Mutating a nanobody against small ubiquitin-related modifier

The target was small ubiquitin-related modifier (SUMO), a compact protein that cells attach to other proteins to regulate them. The site lay along an exposed beta strand and the helix beside it, with hydrophobic side chains between the two and charged ones around the rim.

Target sequence: MGDEKKSNETEHINLKVLGQDNAVVQFKIKKHTPLRKLMGAYCERAGLSMQVVRFRFDGTPINETDTPTSLGMEEGDTIEVYQQQTGGYC

Starting nanobody: EVQLQASGGGLVQAGGSLRLSCAASRSISNVLLAGWYRQAPGKQRELVASIVSYDIEIYPDSVKGRFAISRDNAENTVYLQMNSLKPEDTAVYYCNTRYSGGREFWGQGTQVTVSS

The two are predicted to dock like this:
Amino acid sequence: MGDEKKSNETEHINLKVLGQDNAVVQFKIKKHTPLRKLMGAYCERAGLSMQVVRFRFDGTPINETDTPTSLGMEEGDTIEVYQQQTGGYC
Amino acid sequence: EVQLQASGGGLVQAGGSLRLSCAASRSISNVLLAGWYRQAPGKQRELVASIVSYDIEIYPDSVKGRFAISRDNAENTVYLQMNSLKPEDTAVYYCNTRYSGGREFWGQGTQVTVSS
């Protein structure tokens, strides 16, 4: 009758991250993990800065504090990665 | 200085399974990134699995659903479970770790050969 301290750690979800080149990378994360960690891990693997990419779920921008739970993500859902256009800086 | 010892490779028939182990000489409790890479002759080294901060696992589509990475902090070991192996999985498999603060270490590699 103890606490179920590890219930959140065992609740994982598999998500796909789809780049603009149609490359798909599978992420398995805990449902309460801030998506900033996913976005950072993607950028680290890809050699990109988070300043030049944006992440969307179902067309809606993902905030760094969102979680799979807060966005209602389900198993196998896809996150889309876009490079941010910065033409106004030139 | 951290030493990583990769083991568990070998010869296996297509469709078979192997479990690789990467034993660290020091605690891995503060490891930011741990991962497995592979390199076949004449090809560039490629990521096959990564685990970030204990709660994010990353896999390329080429191993989707077949490989699983895990870590055991009590044993200072990172594992790669490889199932449904294919001849194209034949390579030398390397593990690595990166700690907070940017220190990164690599194992020497273990050969995995998958026969048809």
């Amino acid at each position: 009758m103890g606490d179920e301290k590890k219930s959140n750690e065992t609740e994982h979800i598999n998500l796909k991250v789809l780049g603009q080149d149609n490359a798909v990378v599978q992420f398995k994360i805990k449902k309460h993990t801030p998506l900033r960690k996913l976005m950072g891990a993607y950028c680290e693997r890809a050699g990109l800065s988070m300043q030049v990419v944006r992440f969307r779920f179902d067309g809606t921008p993902i905030n760094e504090t969102d979680t799979p739970t807060s966005l209602g993500m389900e198993e196998g859902d896809t996150i889309e990665v876009y490079q941010q256009q910065t033409g106004g800086y030139c | 200085e951290v030493q990583l010892q990769a083991s568990g490779g070998g010869l296996v028939q297509a469709g078979g399974s192997l479990r690789l182990s990467c034993a660290a000489s020091r605690s891995i409790s503060n490891v930011l990134l741990a991962g497995w890479y592979r390199q076949a002759p004449g090809k560039q080294r490629e990521l096959v699995a990564s685990i970030v901060s204990y709660d994010i696992e990353i896999y390329p589509d080429s191993v989707k659903g077949r490989f699983a990475i895990s870590r055991d902090n009590a044993e200072n070991t990172v594992y790669l479970q490889m199932n449904s192996l294919k001849p194209e999985d034949t390579a030398v498999y390397y593990c690595n770790t990166r700690y907070s603060g940017g220190r990164e270490f690599w194992g020497q590699g273990t050969q995995v050969t998958v026969s048809s």

Residues are numbered sequentially along each chain, not by an antibody scheme. All structures and effects on binding described here came from computational prediction, and none was measured.

In the starting model, the nanobody's CDR2 ran alongside the target strand, with backbone hydrogen bonds from its Glu57 to target Lys28 and from its Tyr59 to target Gln26. Binder Ile56 and Ile58 lay against target Phe27 and its neighbours, and binder Asp55 formed a salt bridge with target Lys37. On the helix, target Glu44 met Leu33 of CDR1 and Arg98 of CDR3, while target Arg45 met framework Leu47. Each step mutated the best design so far, called the template.

Step 1 combined I56V, E57L and Y59K in CDR2, and predicted affinity decreased sharply. In the template, Ile56 had packed against target Phe27, Ile29, Thr33 and Lys37, while Glu57 and Tyr59 had paired with the target strand. The variant could not be placed on the target with confidence. It had a smaller hydrophobic group at position 56, no acid beside target Lys28 and a positive charge in place of a ring, and any of these could have contributed.

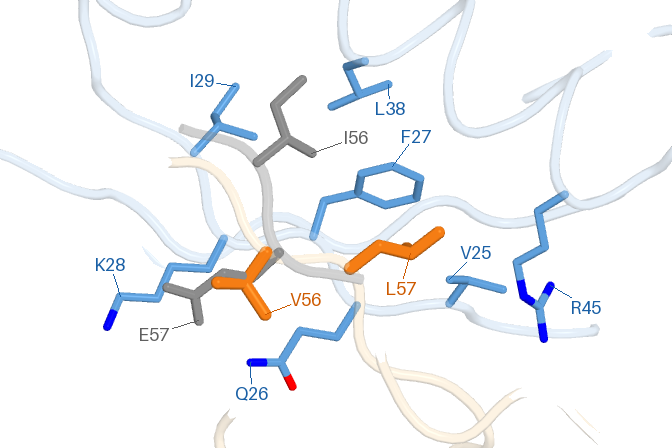
I56V and E57L laid onto the earlier design's pose near target Phe27, Lys28 and Ile29, with old side chains gray, new ones orange and target residues blue. Each close-up shows one of several predicted models, with close polar atoms joined by dashes; the discussion ignores those that don't recur across predictions.

Step 2 made the single CDR2 mutation I58W, which was expected to hurt binding badly. Ile58 had rested on Phe27 of the target strand and Ala41 of the target helix, and with tryptophan no reliable binding arrangement emerged. The indole was probably too bulky for that space while the neighbouring backbone stayed paired with the strand.

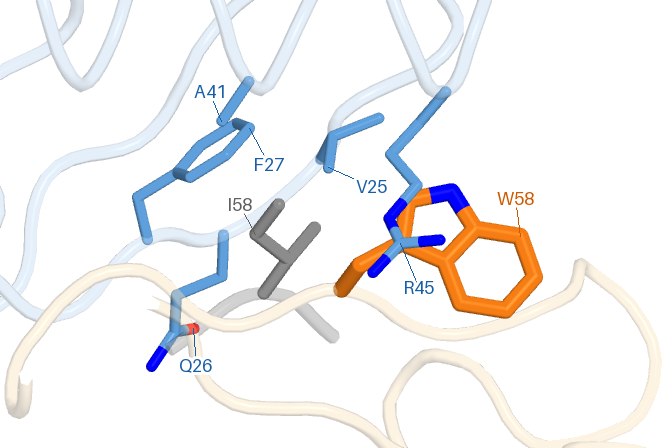
I58W beside target Phe27, Ala41 and Arg45.

In step 3, D55A, I56L and E57L went in together, and computed binding fell steeply. The prediction no longer settled on a credible complex. Two acids had been removed from a loop facing several lysines, including the one that bridged to target Lys37, so lost charge complementarity was a plausible cause. The hydrophobic residue between them had changed shape as well, and the three effects could not be separated.

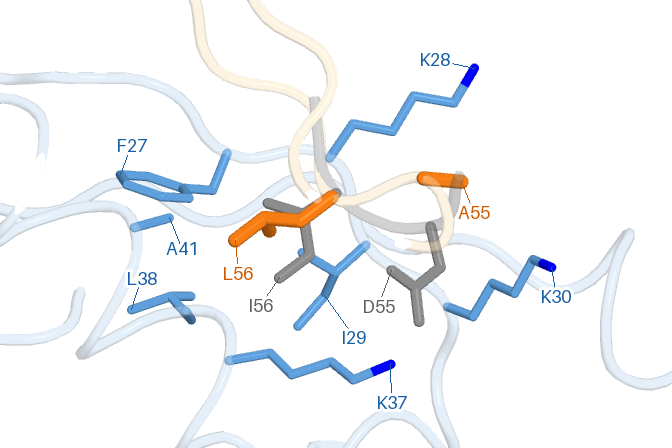
I56L and D55A laid onto the earlier design's pose, with target Phe27, Ile29, Lys30 and Lys37.

Step 4 introduced S53D in CDR2, and the predicted effect was positive. Ser53 had only grazed target Lys37, whereas the aspartate formed a salt bridge with it, joining binder Asp55 around the same amine. Binder Leu33 lost its packing against target Glu44, but the added charge pair appeared to outweigh that. This variant became the template.

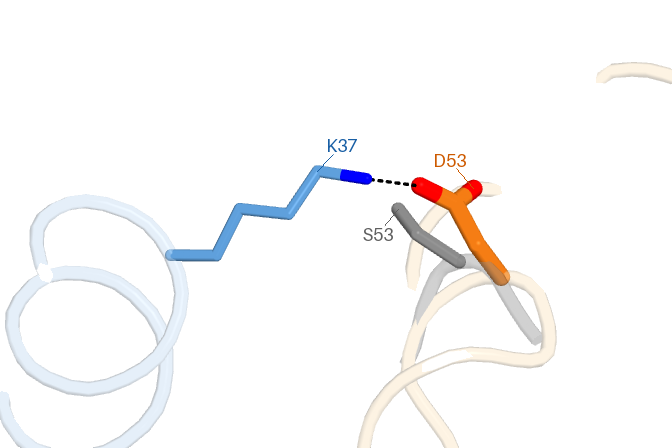
S53D next to target Lys37.

Step 5 brought N30G and L33T in CDR1 together with I58V in CDR2, and computed binding stayed about level. Binder position 30 had no consistent contact as either asparagine or glycine, and position 33 just brushed target Glu44 before and after. Valine at 58 stayed against target Phe27, as isoleucine had. The similar contacts fitted the outcome, although opposing effects could have cancelled. The mutations were not kept.

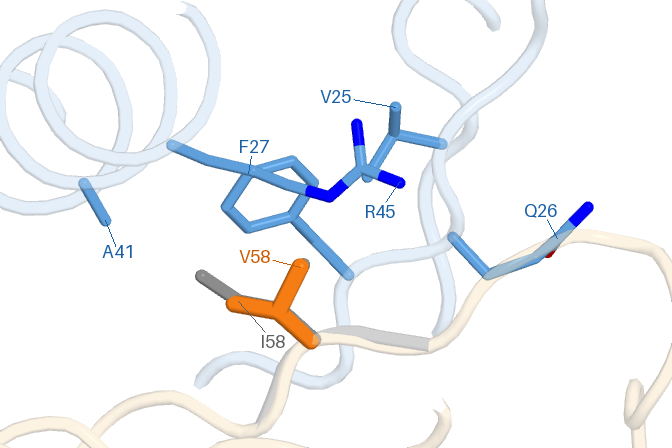
I58V with target Phe27, Ala41 and Arg45 nearby.

Step 6 tested I56E, and predicted affinity dropped by a wide margin. In this template, Ile56 reached target Phe27, Ile29, Thr33, Lys37 and Leu38, a largely hydrophobic pocket between strand and helix. The glutamate variant had no dependable pose. Despite the nearby lysine, a carboxylate here would probably have had to shed its water among nonpolar side chains, which is costly.

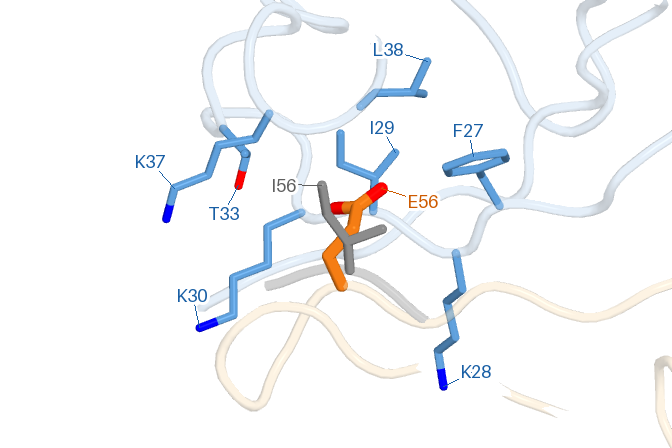
I56E laid onto the earlier design's pose, among target Phe27, Ile29, Thr33, Lys37 and Leu38.

With D55T in step 7, computed binding went down. The template's Asp55 had a backbone hydrogen bond to target Lys30 and salt bridges to both Lys30 and Lys37. Threonine kept only glancing contact with those lysines and with target Lys28, Ile29 and Thr33. A neutral side chain could not replace the charge pairs, and the loss of the backbone bond suggested that the loop also sat less snugly.

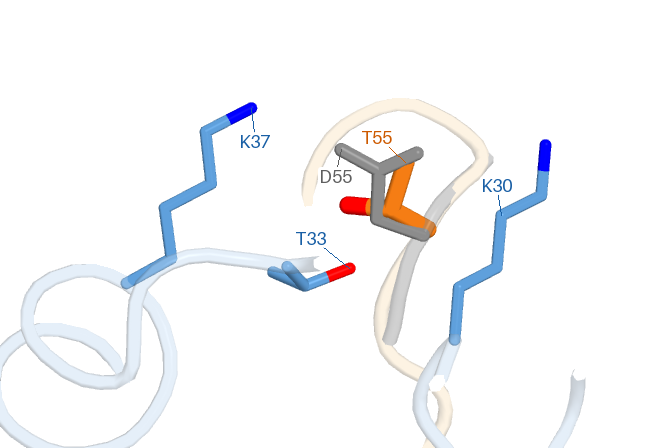
D55T near target Lys30, Thr33 and Lys37.

Step 8 made the mutation Y59T, and the predicted effect was strongly negative. Threonine retained the backbone hydrogen bond that Tyr59 had made to target Gln26, so the contacts did not explain the loss. One possibility was that the large ring supported the end of CDR2 in a way that a small side chain could not.

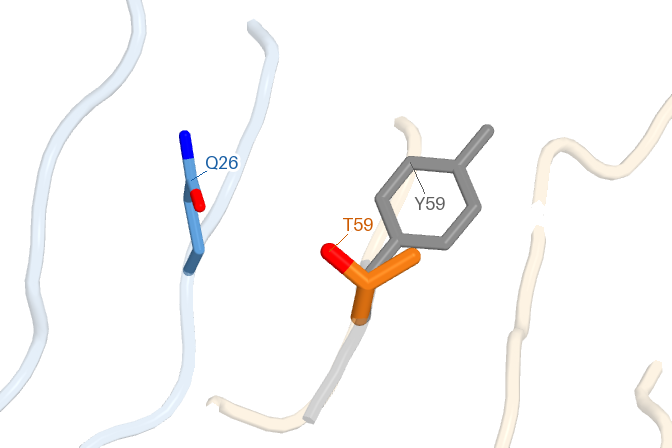
Y59T beside target Gln26.

Step 9 tried Y59F, which was expected to hurt binding. The backbone bond to target Gln26 again survived, and binder Leu33 regained its packing on target Glu44, so no lost contact accounted for the decline. Phenylalanine lacks only the hydroxyl of tyrosine, and its smaller penalty compared with threonine suggested that the ring supplied much of what this position needed.

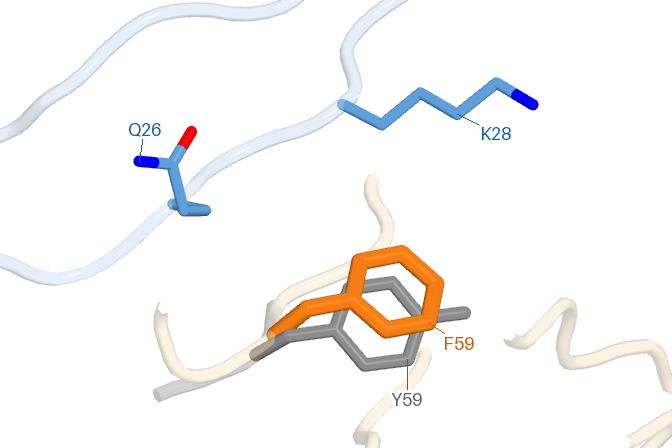
Y59F with target Gln26 and Lys28.

In step 10, I58V was made alone, and predicted affinity decreased. Both side chains lay against target Phe27, though valine, one carbon smaller, may have filled the space less fully. The same mutation had been part of the neutral combination in step 5, which hinted that the CDR1 changes there had offset its cost.

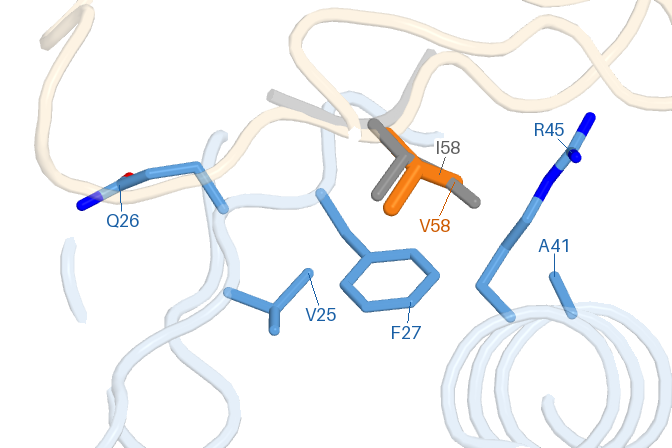
I58V beside target Val25, Phe27 and Ala41.

Step 11 introduced Y59I, and computed binding went down a long way. Where tyrosine had paired with target Gln26, the isoleucine variant gave no trustworthy placement on the target. Isoleucine is hydrophobic and generally comfortable in strands, so those properties alone seemed insufficient here. Like threonine, it lacked the flat aromatic ring.

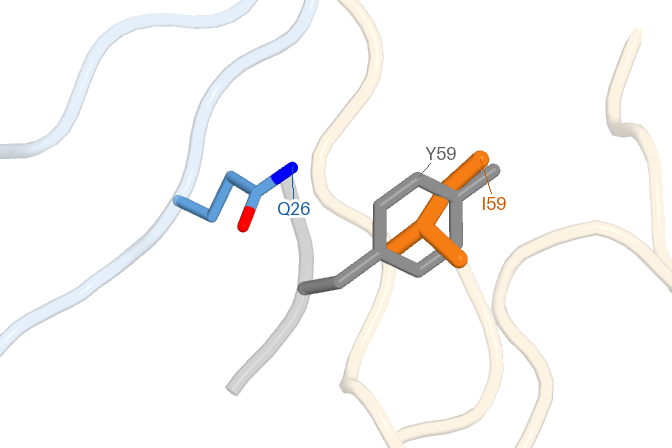
Y59I near target Gln26.

Step 12 combined L33V, I56L and I58V, and predicted affinity increased. Binder position 33 went from a light touch on target Glu44 to no regular contact. Leu56 packed against target Phe27, Ile29, Lys37 and Leu38, giving up the contact isoleucine had with Thr33, and Val58 remained on Phe27. Next door, binder Asp55 gained packing on target Lys30 and a hydrogen bond to target Thr33.

The loop may have settled into a better fit, but no single mutation could take the credit. I58V had been unfavorable alone and I56L had been part of the poorly ranked set in step 3, so their value appeared to depend on the residues that accompanied them. All three mutations were carried into the new template.

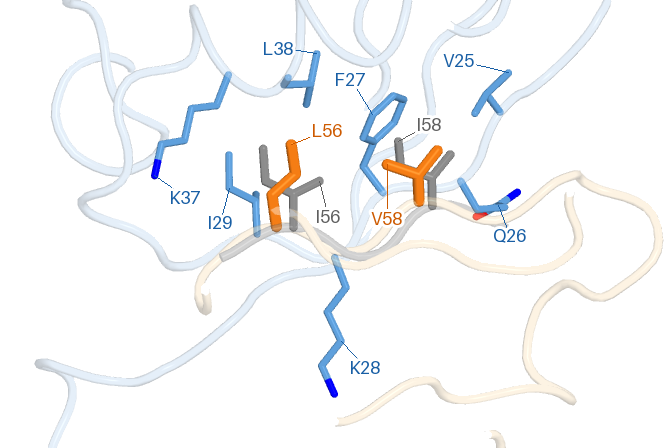
I56L and I58V against target Phe27, Ile29, Lys37 and Leu38.

Step 13 made the mutation L56Q, and the predicted effect was heavily negative. Leucine had sat among target Phe27, Ile29, Lys37 and Leu38, and with glutamine the complex could not be modelled confidently. Glutamine is uncharged and similar to leucine in size. Read alongside I56E, this suggested that the pocket disfavored polar groups whether or not they carried a charge.

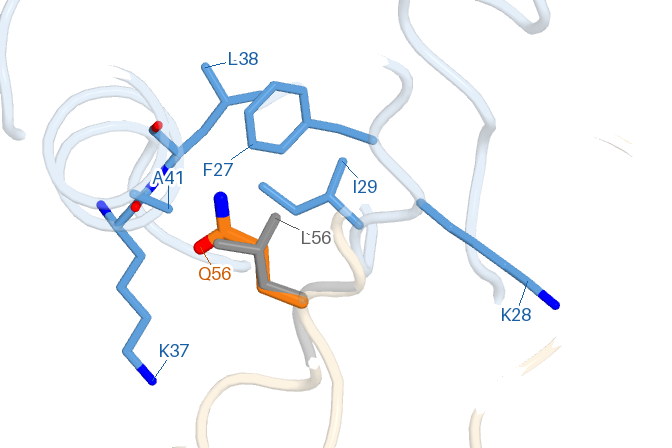
L56Q laid onto the earlier design's pose, near target Phe27, Ile29, Lys37 and Leu38.

For E57Y in step 14, computed binding went down. Tyrosine kept both the backbone hydrogen bond and the packing that Glu57 had with target Lys28, and it added contact with target His12. The extra surface therefore brought no net benefit. Glutamate may have been preferred for its general attraction to this lysine-rich face, although it had shown no direct salt bridge.

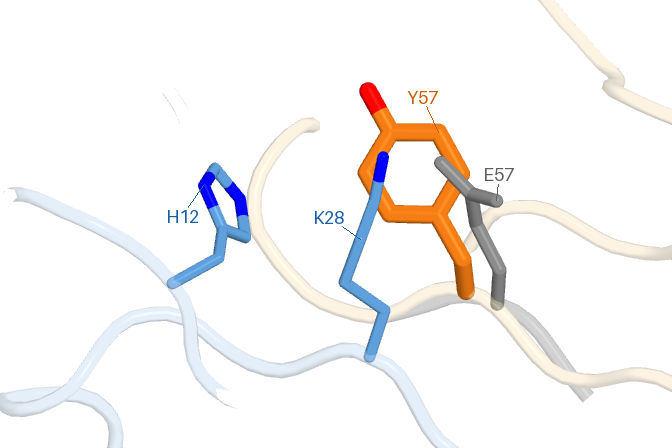
E57Y beside target His12 and Lys28.

Step 15 tested D55E, and predicted affinity decreased. Glutamate preserved the backbone bond to target Lys30, the packing on target Thr33 and the salt bridge to target Lys37. It lost the hydrogen bond to Thr33 and the packing on Lys30 that aspartate had made. Since the charge was unchanged, the extra methylene probably moved the carboxylate out of its best position.

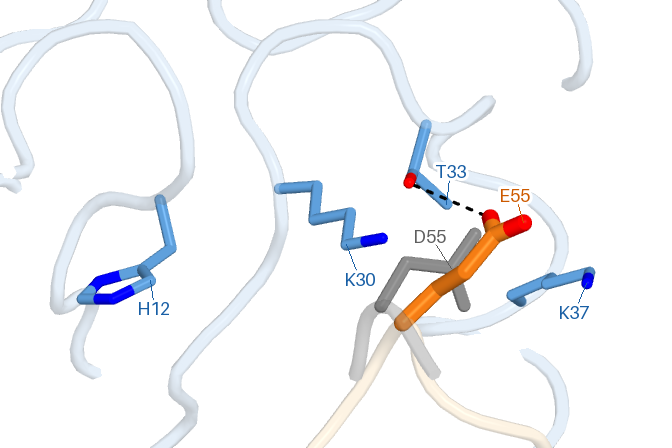
D55E with target Lys30, Thr33 and Lys37.

Step 16 introduced L32A in CDR1, and this was expected to help binding. Neither leucine nor alanine had any lasting contact with the target, so the contacts offered no explanation. The smaller side chain might have acted indirectly, by letting the nanobody's loops sit more comfortably. The variant became the template.

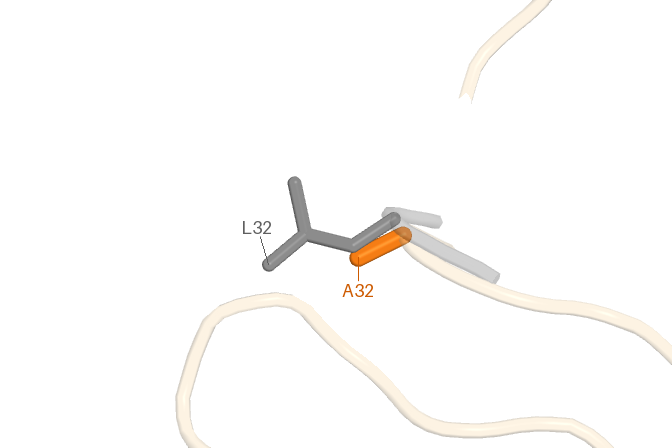
L32A, with no target residue close enough to be drawn.

In step 17 the mutation was Y59L, and computed binding fell sharply. Leucine held the backbone hydrogen bond to target Gln26, but framework Asp61 lost the hydrogen bond it made to the same target residue in the template. This fitted the idea that an aromatic ring at 59 helped to position the neighbouring stretch of the binder, a role that neither leucine nor isoleucine seemed to fill.

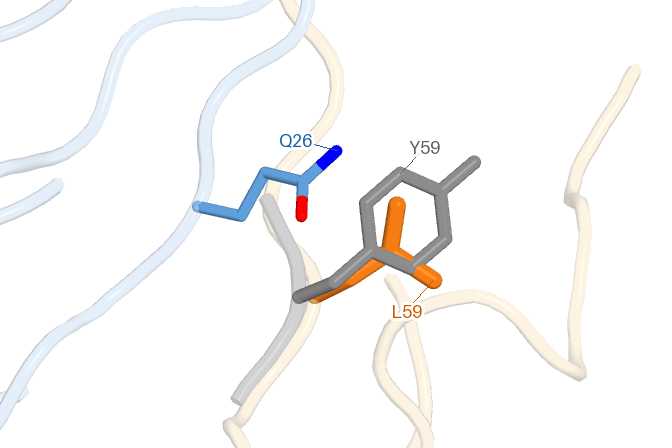
Y59L next to target Gln26.

Step 18 applied Y59F to this newer template, and predicted affinity was essentially unchanged. The backbone bond to target Gln26 was present with either ring. Because the same mutation had been unfavorable in step 9, any benefit from the hydroxyl appeared to depend on the rest of the design, while the ring mattered in both settings. The template kept Tyr59.

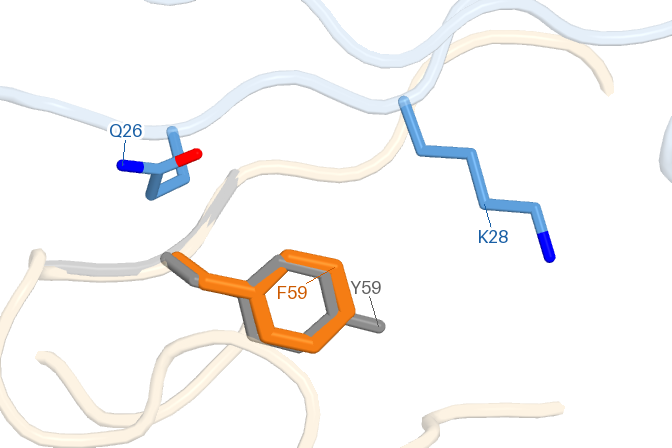
Y59F beside target Gln26 and Lys28.

The best design overall was the template from step 16, carrying L32A, L33V, S53D, I56L and I58V. Its predicted binding was far better than that of the starting nanobody, and its interface was modelled with confidence.

Final nanobody: EVQLQASGGGLVQAGGSLRLSCAASRSISNVAVAGWYRQAPGKQRELVASIVDYDLEVYPDSVKGRFAISRDNAENTVYLQMNSLKPEDTAVYYCNTRYSGGREFWGQGTQVTVSS

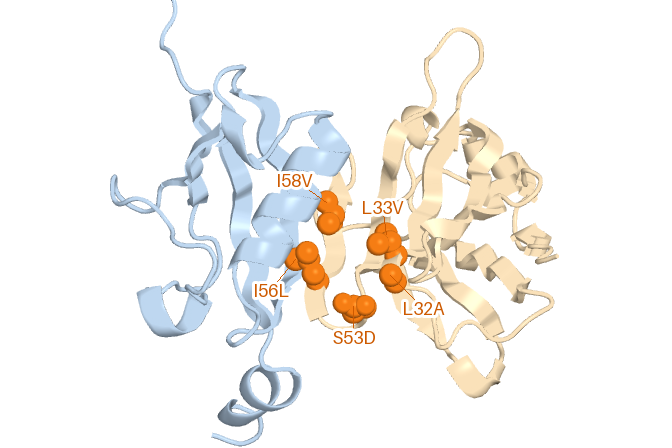
The whole final complex, with the target pale blue, the binder pale orange and the side chains that differ from the start shown as orange spheres.

For this target, the predictions favored a CDR2 that paired its backbone with the exposed strand, through binder positions 55, 57 and 59 to target Lys30, Lys28 and Gln26. Position 56 needed a hydrophobic side chain, leucine or isoleucine, in the pocket formed by target Phe27, Ile29, Lys37 and Leu38. Position 58 suited a compact aliphatic residue on Phe27, with valine doing well only alongside other mutations. Aspartates at 53 and 55 were favored around target Lys37, glutamate was preferred to tyrosine at 57, and position 59 called for an aromatic ring, most reliably tyrosine. At the edges, binder Arg98 paired with target Glu44, Leu47 lay on target Arg45, and Asp61 and Lys64 met target Gln26, though these binder positions were never varied. Away from the contact surface, alanine was favored over leucine at binder position 32.

The predictions argued against polar or charged side chains at 56, tryptophan at 58, nonaromatic residues at 59, and neutralizing or lengthening the acid at 55.